An asparagine near the C-terminus of the target, a PARP-type domain-containing protein from Winogradskyella, is the landmark of this site: the starting antibody Fv surrounds it with heavy-chain framework, CDR-H1 and CDR-H3 residues. Every structure and effect described here is a computer prediction, and binding has not been measured.

Target sequence: MALIFVSHTKCAICSKVLEEQDNIFGLPPLNKVDHRLYEFFDRGFHQECFDNWVERDEILEILNEG

Starting Fv: VH: QVQLQESGPGLVKPSETLSLTCTVSGGSISSSVNIWGWIRQPPGKGLEWIGSIDSSGSTNYNPSLKSRVTISVDTSKNQFSLKMNSMTAADTAVYYCARSIQFWYYRRNKYAPNEFNYWGQGTLVTVSS VL: QSALTQPPSVSGAPGQRVAISCTGSSANIGGGYRVHWYQQLPRTAPKLLIYGNRFRSSGVPDRFSGSQSGTSASLVITGLQPEDEADYFCQSFDFDLNAQVFGTGTKVTVL

Folding the sequences together gives this model.
Amino acid sequence: MALIFVSHTKCAICSKVLEEQDNIFGLPPLNKVDHRLYEFFDRGFHQECFDNWVERDEILEILNEG
Amino acid sequence: QVQLQESGPGLVKPSETLSLTCTVSGGSISSSVNIWGWIRQPPGKGLEWIGSIDSSGSTNYNPSLKSRVTISVDTSKNQFSLKMNSMTAADTAVYYCARSIQFWYYRRNKYAPNEFNYWGQGTLVTVSS
Amino acid sequence: QSALTQPPSVSGAPGQRVAISCTGSSANIGGGYRVHWYQQLPRTAPKLLIYGNRFRSSGVPDRFSGSQSGTSASLVITGLQPEDEADYFCQSFDFDLNAQVFGTGTKVTVL
Repeated sequence: MALIFVSHTKCAICSKVLEEQDNIFGLPPLNKVDHRLYEFFDRGFHQECFDNWVERDEILEILNEG
Repeated sequence: QVQLQESGPGLVKPSETLSLTCTVSGGSISSSVNIWGWIRQPPGKGLEWIGSIDSSGSTNYNPSLKSRVTISVDTSKNQFSLKMNSMTAADTAVYYCARSIQFWYYRRNKYAPNEFNYWGQGTLVTVSS
Repeated sequence: QSALTQPPSVSGAPGQRVAISCTGSSANIGGGYRVHWYQQLPRTAPKLLIYGNRFRSSGVPDRFSGSQSGTSASLVITGLQPEDEADYFCQSFDFDLNAQVFGTGTKVTVL
């Protein structure tokens, strides 16, 4: 589970600070350290940024693989 | 690509228990973010969520059906299952299994599921004597 | 039982615009839970059309759009085509019931 400090942690996509009024979620750590998307795991996100992201479907598939 | 396939009997007698299994391929049922759901649709009618289960065995059920529904997961077979007791003619429907993803929502301090992005083909279950 | 209300049917001629409402409550749509939309062609499983209120699933034409305001959501189809004739369902999550909820469904008829 990602560590998120509201008003300090930045969204992994837009790099803007995650605020209390935002819909915020985190991704778990990824054990595949060589994966091209590794840097986005164990990070926090605005829901809107994640839903608009070109990599969204790939992230969901990685999560499904376990 | 994730694929889901329902299996089980197409005919159930009144008062008996329905038992269905969903087999997952192209993905792992044991991912901690996956929510595995059962949804049904009576002929000519809308979709009704029956319940869901995560890989830890934690379940969540439609309150109107909760007293007679059990959903379970078998990670070794990459399957999850539905049992529904005391079937009546009103339970005749197409039964779908489907996958959703849940995320931890920090503002809500809770897991909540998102869309159902993969669906099985559905299996018709008829309740008749 | 569904907590989200949709009109039973809407219709339009080819090329026209139709809108489908999805009305919930403060416990679901009004509580900030995303609305998703599914298209169901005859004798097939539902297919994800719109997720997160307004984002199109892969392969969905841009004539489909979604929006959310207050306790309601809307799916709009512009440039209506014969292949859009289907049933449409909205879906959300009800935090008070801890339950996934579907709308009552809307049949779109192309005249």

Antibody residues carry the prefix H: or L: for the heavy or light chain, while target residues have none. Numbering is sequential along each chain and follows no antibody scheme.

The asparagine is N64, which shares a helix with L60 and L63. CDR-H3 reaches from these leucines to the strand carrying I24 and F25, and the light chain faces the acidic E48 and D51. Each round mutates the best design so far, the incumbent, and is judged against it.

## Round 1: L:R54

L:R54→D is predicted to impair binding. In CDR-L2, the arginine forms a salt bridge with E48. Aspartate would set a negative charge against that glutamate, a likely reason for the loss, although the mutant cannot be placed reliably on the target. The starting design remains the incumbent.

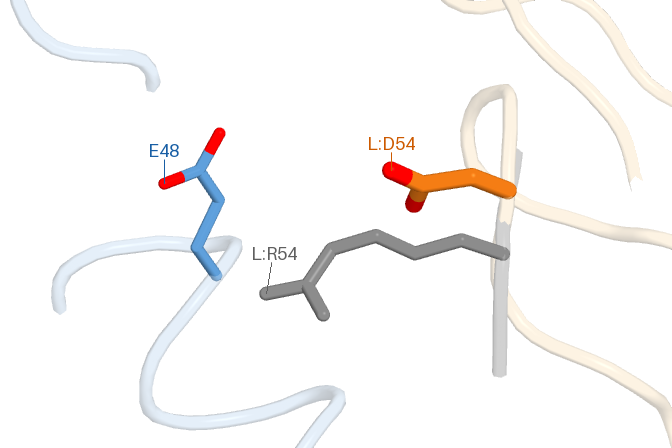
L:R54→D beside E48, with the old side chain in gray, the new one in orange and the target in blue. Each close-up shows one of several predicted models, with close polar atoms joined by dashes; the description keeps to bonds found in a majority of the models.

## Round 2: H:F103

With H:F103→Y, predicted affinity falls. This CDR-H3 phenylalanine nestles among F25, L27, F50 and L63, all hydrophobic. Tyrosine adds only a hydroxyl, but burying a polar group without a partner is costly. That explanation is an inference, since the model settles on no trustworthy binding mode for the mutant.

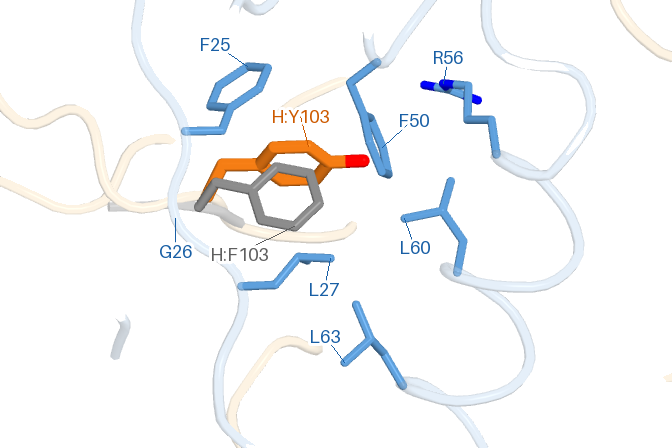
H:F103→Y among target residues including F25, L27, F50 and L63.

## Round 3: H:Y106 and L:F55

Together, H:Y106→S and L:F55→R are expected to reduce affinity. The CDR-H3 tyrosine lies against I24 and shares a backbone hydrogen bond with it, while the CDR-L2 phenylalanine covers E48, D51 and N52. Arginine might seem suited to that acidic surface, but both mutations remove aromatic packing. The resulting pose is uncertain, and the blame cannot be divided.

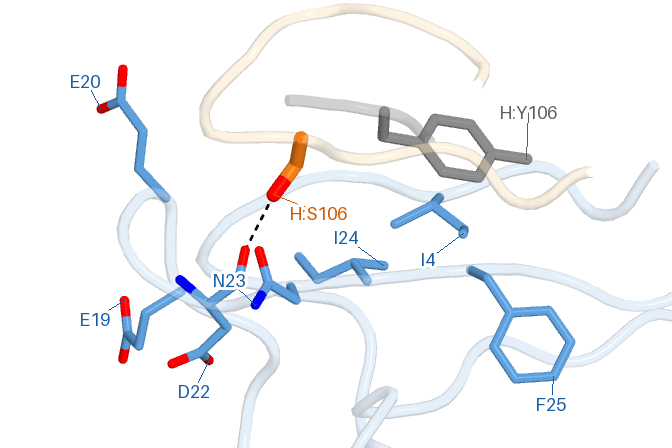
H:Y106→S near the target's E20, D22, N23 and I24.

## Round 4: H:G26 and H:N34

H:G26→Y and H:N34→F, both in CDR-H1, bring a large predicted gain. The glycine only grazes N64, whereas H:Y26 makes a backbone hydrogen bond to it. H:N34 hydrogen-bonds to N64, and its replacement instead rests against L60, L63 and N64, plausibly covering the helix's hydrophobic face better.

Elsewhere, H:V33 trades P28 for F25, H:W104 pairs with the backbone of I24, and H:S31 loses its hydrogen bond to L63. Neither mutation can be credited alone, and both are carried forward in the new incumbent.

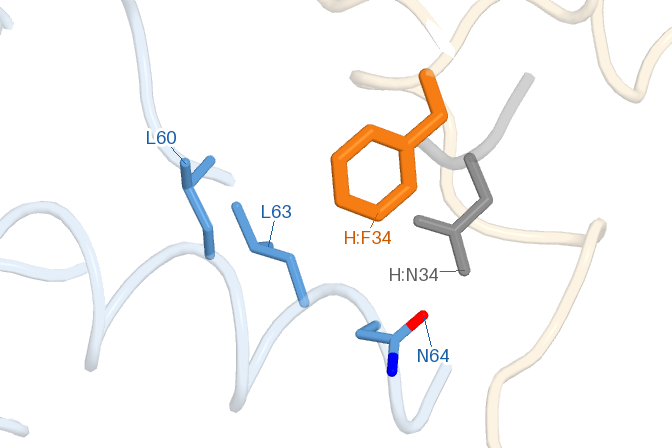
H:N34→F with the target's L60, L63 and N64.

## Round 5: H:V33

Predicted affinity falls sharply with H:V33→T. The CDR-H1 valine touches both F25 and L63, but threonine keeps only L63, and the backbone bond between H:W104 and I24 also disappears. The side chains are almost the same shape, so the likely problem is a hydroxyl replacing a methyl group in nonpolar surroundings. Valine stays.

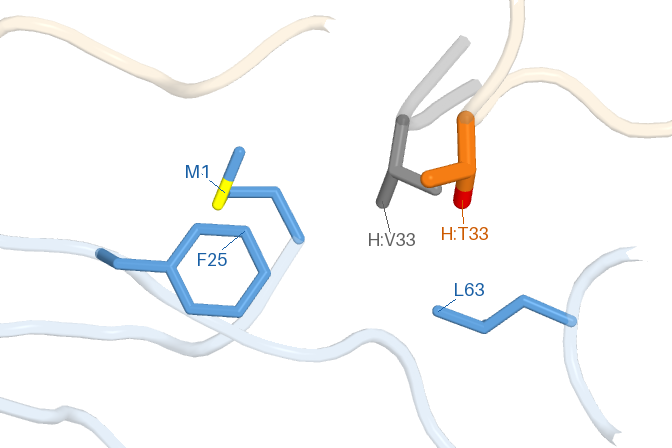
H:V33→T with the target's M1, F25 and L63.

## Round 6: L:F55

The L:F55→L mutant is predicted to bind much more weakly. Where phenylalanine spans E48, D51 and N52, leucine reaches only D51, and over in the heavy chain H:F103 loses contact with F50. Hydrophobicity alone seems insufficient here: a broad, flat ring may cover this helical surface in a way a branched side chain cannot.

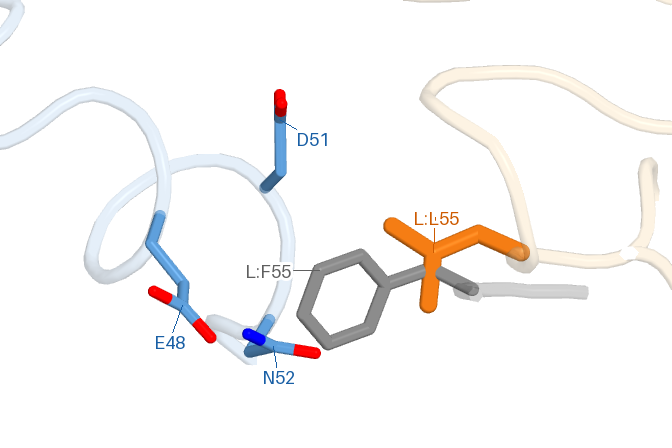
L:F55→L facing the target's E48, D51 and N52.

## Round 7: H:F103

H:F103→M produces a large predicted loss. In the incumbent, the ring sits against F25, Q47 and F50; with methionine, no dependable complex emerges. Methionine is nonpolar but flexible and lacks an aromatic face. Taken with the tyrosine result, this suggests a pocket that prefers a side chain both aromatic and wholly nonpolar.

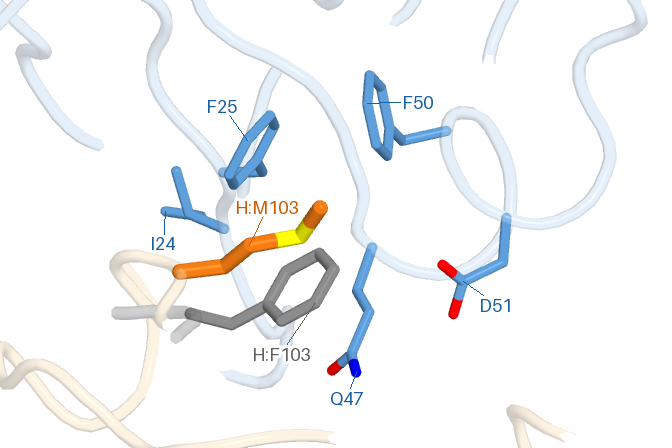
H:F103→M laid onto the earlier design's pose, near F25, Q47 and F50.

## Round 8: H:F34 and H:N114

Combining H:F34→N with H:N114→G is predicted to impair binding severely. The first mutation restores the original asparagine, removing the ring that lies on L60, L63 and N64. The second removes a CDR-H3 side chain that hydrogen-bonds to Q47. The mutant's placement is unresolved. The result fits an important role for H:F34, but the accompanying mutation prevents a clean test.

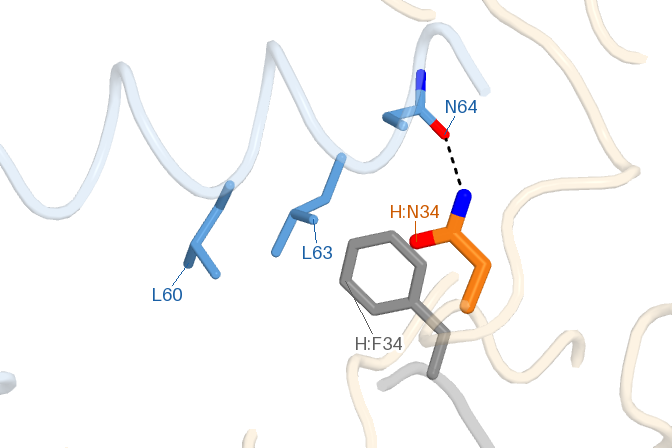
H:F34→N beside the target's L60, L63 and N64.

## Round 9: H:S28 and H:F103

H:S28→R with H:F103→M is expected to reduce affinity greatly. H:S28, in CDR-H1, bonds backbone to backbone with N64, and H:F103 contacts F25, Q47 and F50. The model offers no reliable view of the new contacts. Since the methionine already causes a large predicted loss by itself, we learn only that the arginine fails to rescue it.

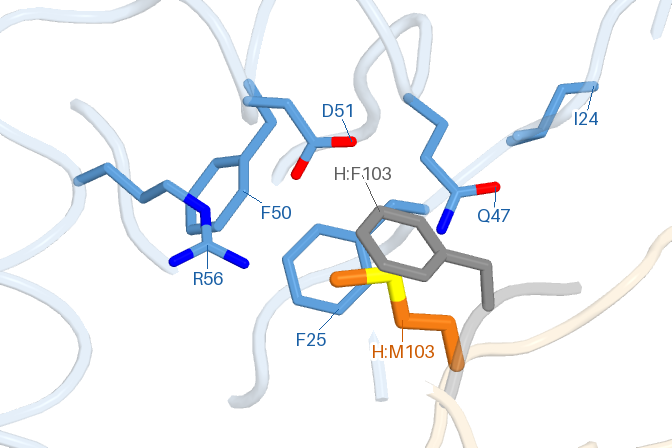
H:F103→M with target residues including I24, F25, Q47 and F50.

## Round 10: H:Y106 and H:N117

The CDR-H3 pair H:Y106→S and H:N117→S gives a predicted loss. The incumbent's tyrosine leans on V6 and E20. Serine keeps E20 and adds hydrogen bonding to the backbone of D22, but lets go of V6. H:N117 brushes L60, while H:S117 has no consistent target contact. New hydrogen bonds evidently do not guarantee a gain, though either mutation could be responsible.

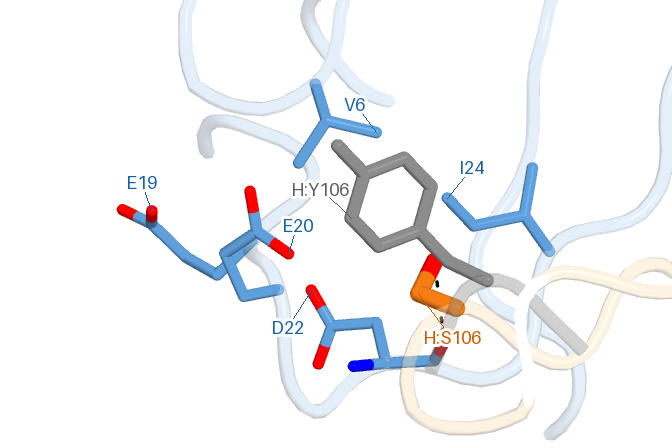
H:Y106→S near the target's V6, E20, D22 and I24.

## Round 11: H:N117

On its own, H:N117→T makes predicted affinity fall steeply. Locally, only the marginal contact with L60 vanishes, which hardly explains so large an effect. Farther away, the hydrogen bonds from H:Y26 to N64 and H:W104 to I24 are lost, and L:R34 gains a salt bridge with D51 while approaching the like-charged R56. The asparagine may therefore act indirectly, by shaping the base of CDR-H3.

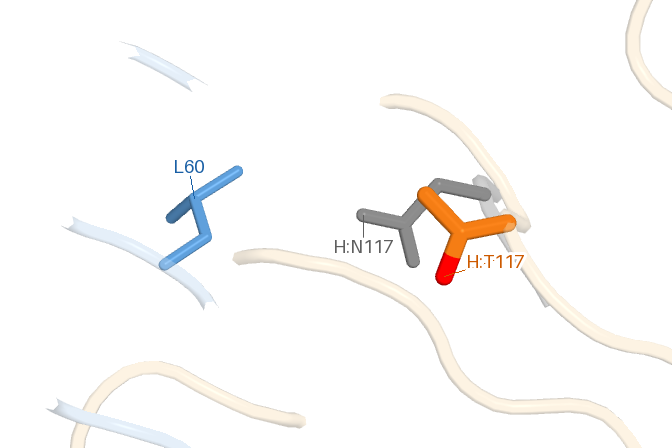
H:N117→T next to the target's L60.

## Round 12: H:S32

H:S32→W is predicted to impair binding strongly. The small CDR-H1 serine scarcely reaches M1, whereas tryptophan presses against M1 and P28. H:S31 regains its hydrogen bond to the L63 backbone, and H:Y105 loses its bond to Q47. These contacts do not clearly account for the outcome, a reminder that added bulk and contact need not help.

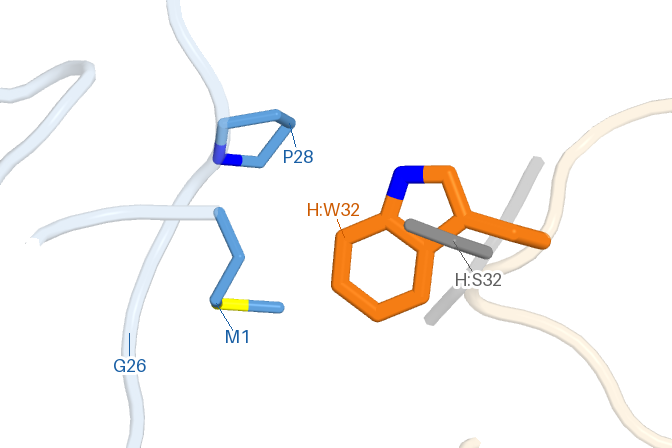
H:S32→W with the target's M1, G26 and P28.

## Round 13: L:Y51

With L:Y51→I, the Fv is predicted to bind more weakly. This framework tyrosine lies against D51 and R56 and hydrogen-bonds to the backbone of D51. Isoleucine retains only the R56 contact, and CDR-H3 rearranges its hold on I24. The shorter side chain, with no hydroxyl, probably suffers from being unable to engage D51.

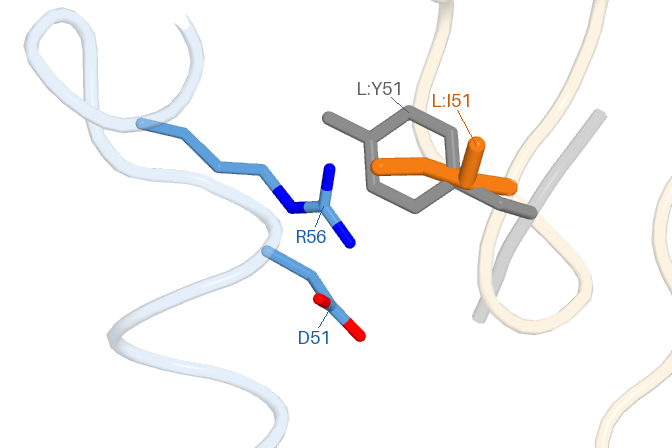
L:Y51→I beside the target's D51 and R56.

## Round 14: H:I101

A large predicted loss follows H:I101→M. Both side chains contact L60 from CDR-H3, so the direct contact offers no explanation. Elsewhere, however, H:V33 leaves F25, H:W104 loses its backbone bond to I24, and H:Y106 shifts from E20 to I24. The stiffer, β-branched isoleucine may help hold the loops in position.

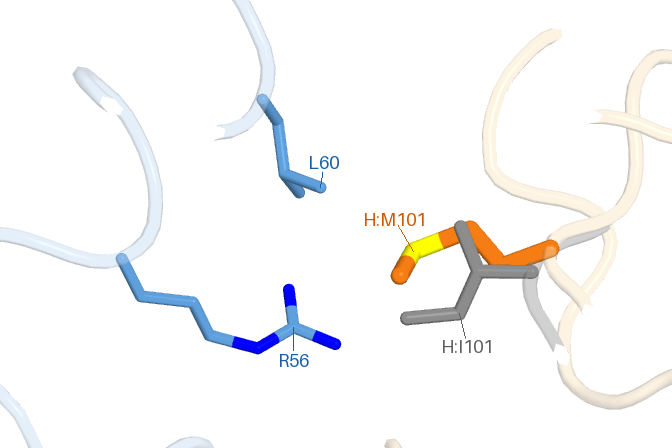
H:I101→M near the target's R56 and L60.

## Round 15: H:Y106

Predicted affinity rises with H:Y106→V. Valine preserves the tyrosine's contacts with V6 and E20, adds I24, and forms a backbone hydrogen bond with D22. Nearby, H:I101 gains F25, H:F103 gains I24 and H:W104 gains I4, although H:Y105 gives up its bond to Q47.

Serine also reaches the D22 backbone in round 10, but without packing against V6 or I24, and alongside another mutation. A compact hydrophobic residue plausibly allows both close approach and packing. This mutant becomes the incumbent.

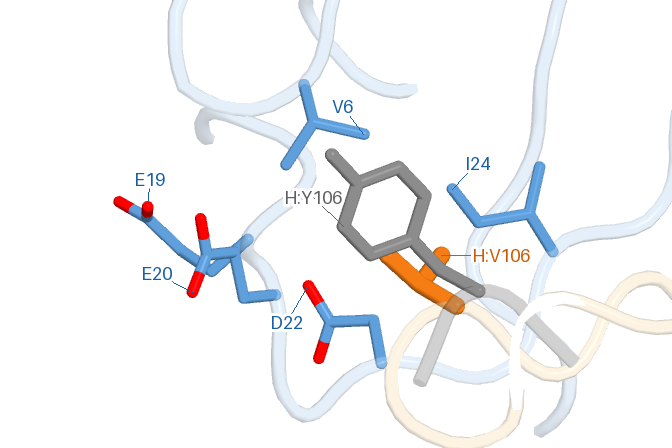
H:Y106→V among the target's V6, E20, D22 and I24.

## Round 16: L:Y51

L:Y51→D is expected to reduce affinity substantially. It removes the ring that rests on D51 and R56, along with the hydrogen bond to the D51 backbone, and the mutant has no convincing modelled pose. Aspartate could in principle pair with R56, but it is short and may be repelled by the target's D51. The incumbent keeps its tyrosine.

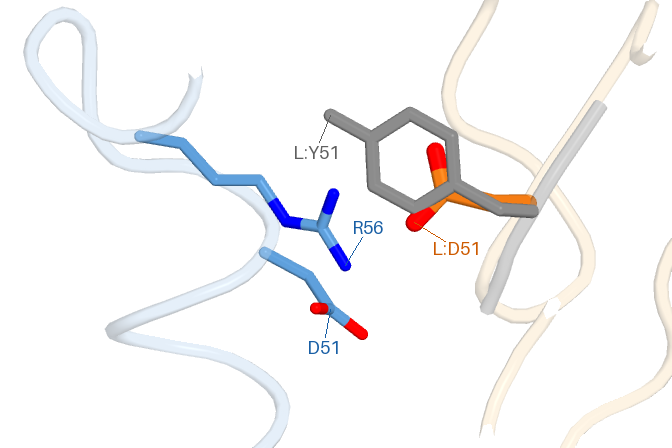
L:Y51→D laid onto the earlier design's pose, beside the target's D51 and R56.

## The final design

The best design is the incumbent from round 15, carrying H:G26→Y, H:N34→F and H:Y106→V. It is predicted to bind much more tightly than the starting Fv, with moderate confidence in the modelled interface.

Final Fv: VH: QVQLQESGPGLVKPSETLSLTCTVSYGSISSSVFIWGWIRQPPGKGLEWIGSIDSSGSTNYNPSLKSRVTISVDTSKNQFSLKMNSMTAADTAVYYCARSIQFWYVRRNKYAPNEFNYWGQGTLVTVSS VL: QSALTQPPSVSGAPGQRVAISCTGSSANIGGGYRVHWYQQLPRTAPKLLIYGNRFRSSGVPDRFSGSQSGTSASLVITGLQPEDEADYFCQSFDFDLNAQVFGTGTKVTVL

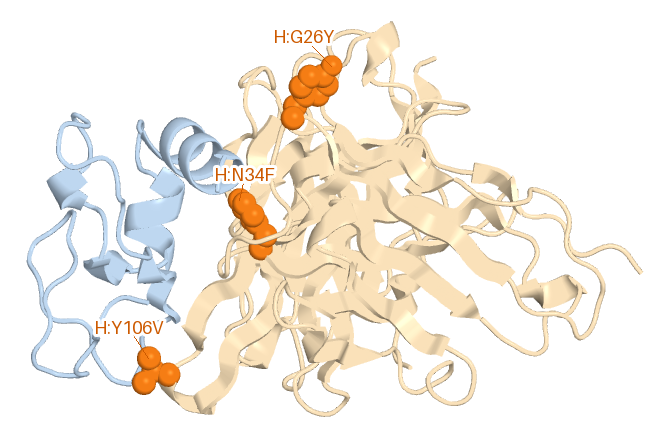
The whole final complex, with the target in pale blue, the Fv in pale orange and the side chains that differ from the start as orange spheres.

## What this target wants

The predictions favor a nonpolar center over F25, F50, L60 and L63, supplied by H:V33, H:F34, H:I101 and H:F103. Around N64, they favor H:Y26 and H:F34 as a pair, with hydrogen bonds from H:S28 and H:R99 retained. Along the stretch from E20 to I24, they favor the compact, hydrophobic H:V106 in a loop that bonds to the target's backbone.

On the charged flank, the preferred design keeps the aromatic L:F55, the ring and hydroxyl of L:Y51, and the positive L:R54 opposite E48. H:E115 pairs with R56, though that position is untested.

The predictions argue against acidic residues facing E48 or D51, hydroxyls in place of H:V33 or H:F103, and methionine in place of H:I101 or H:F103. They also disfavor tryptophan at H:S32 and threonine at H:N117, so a residue with little direct contact should not be assumed free to change.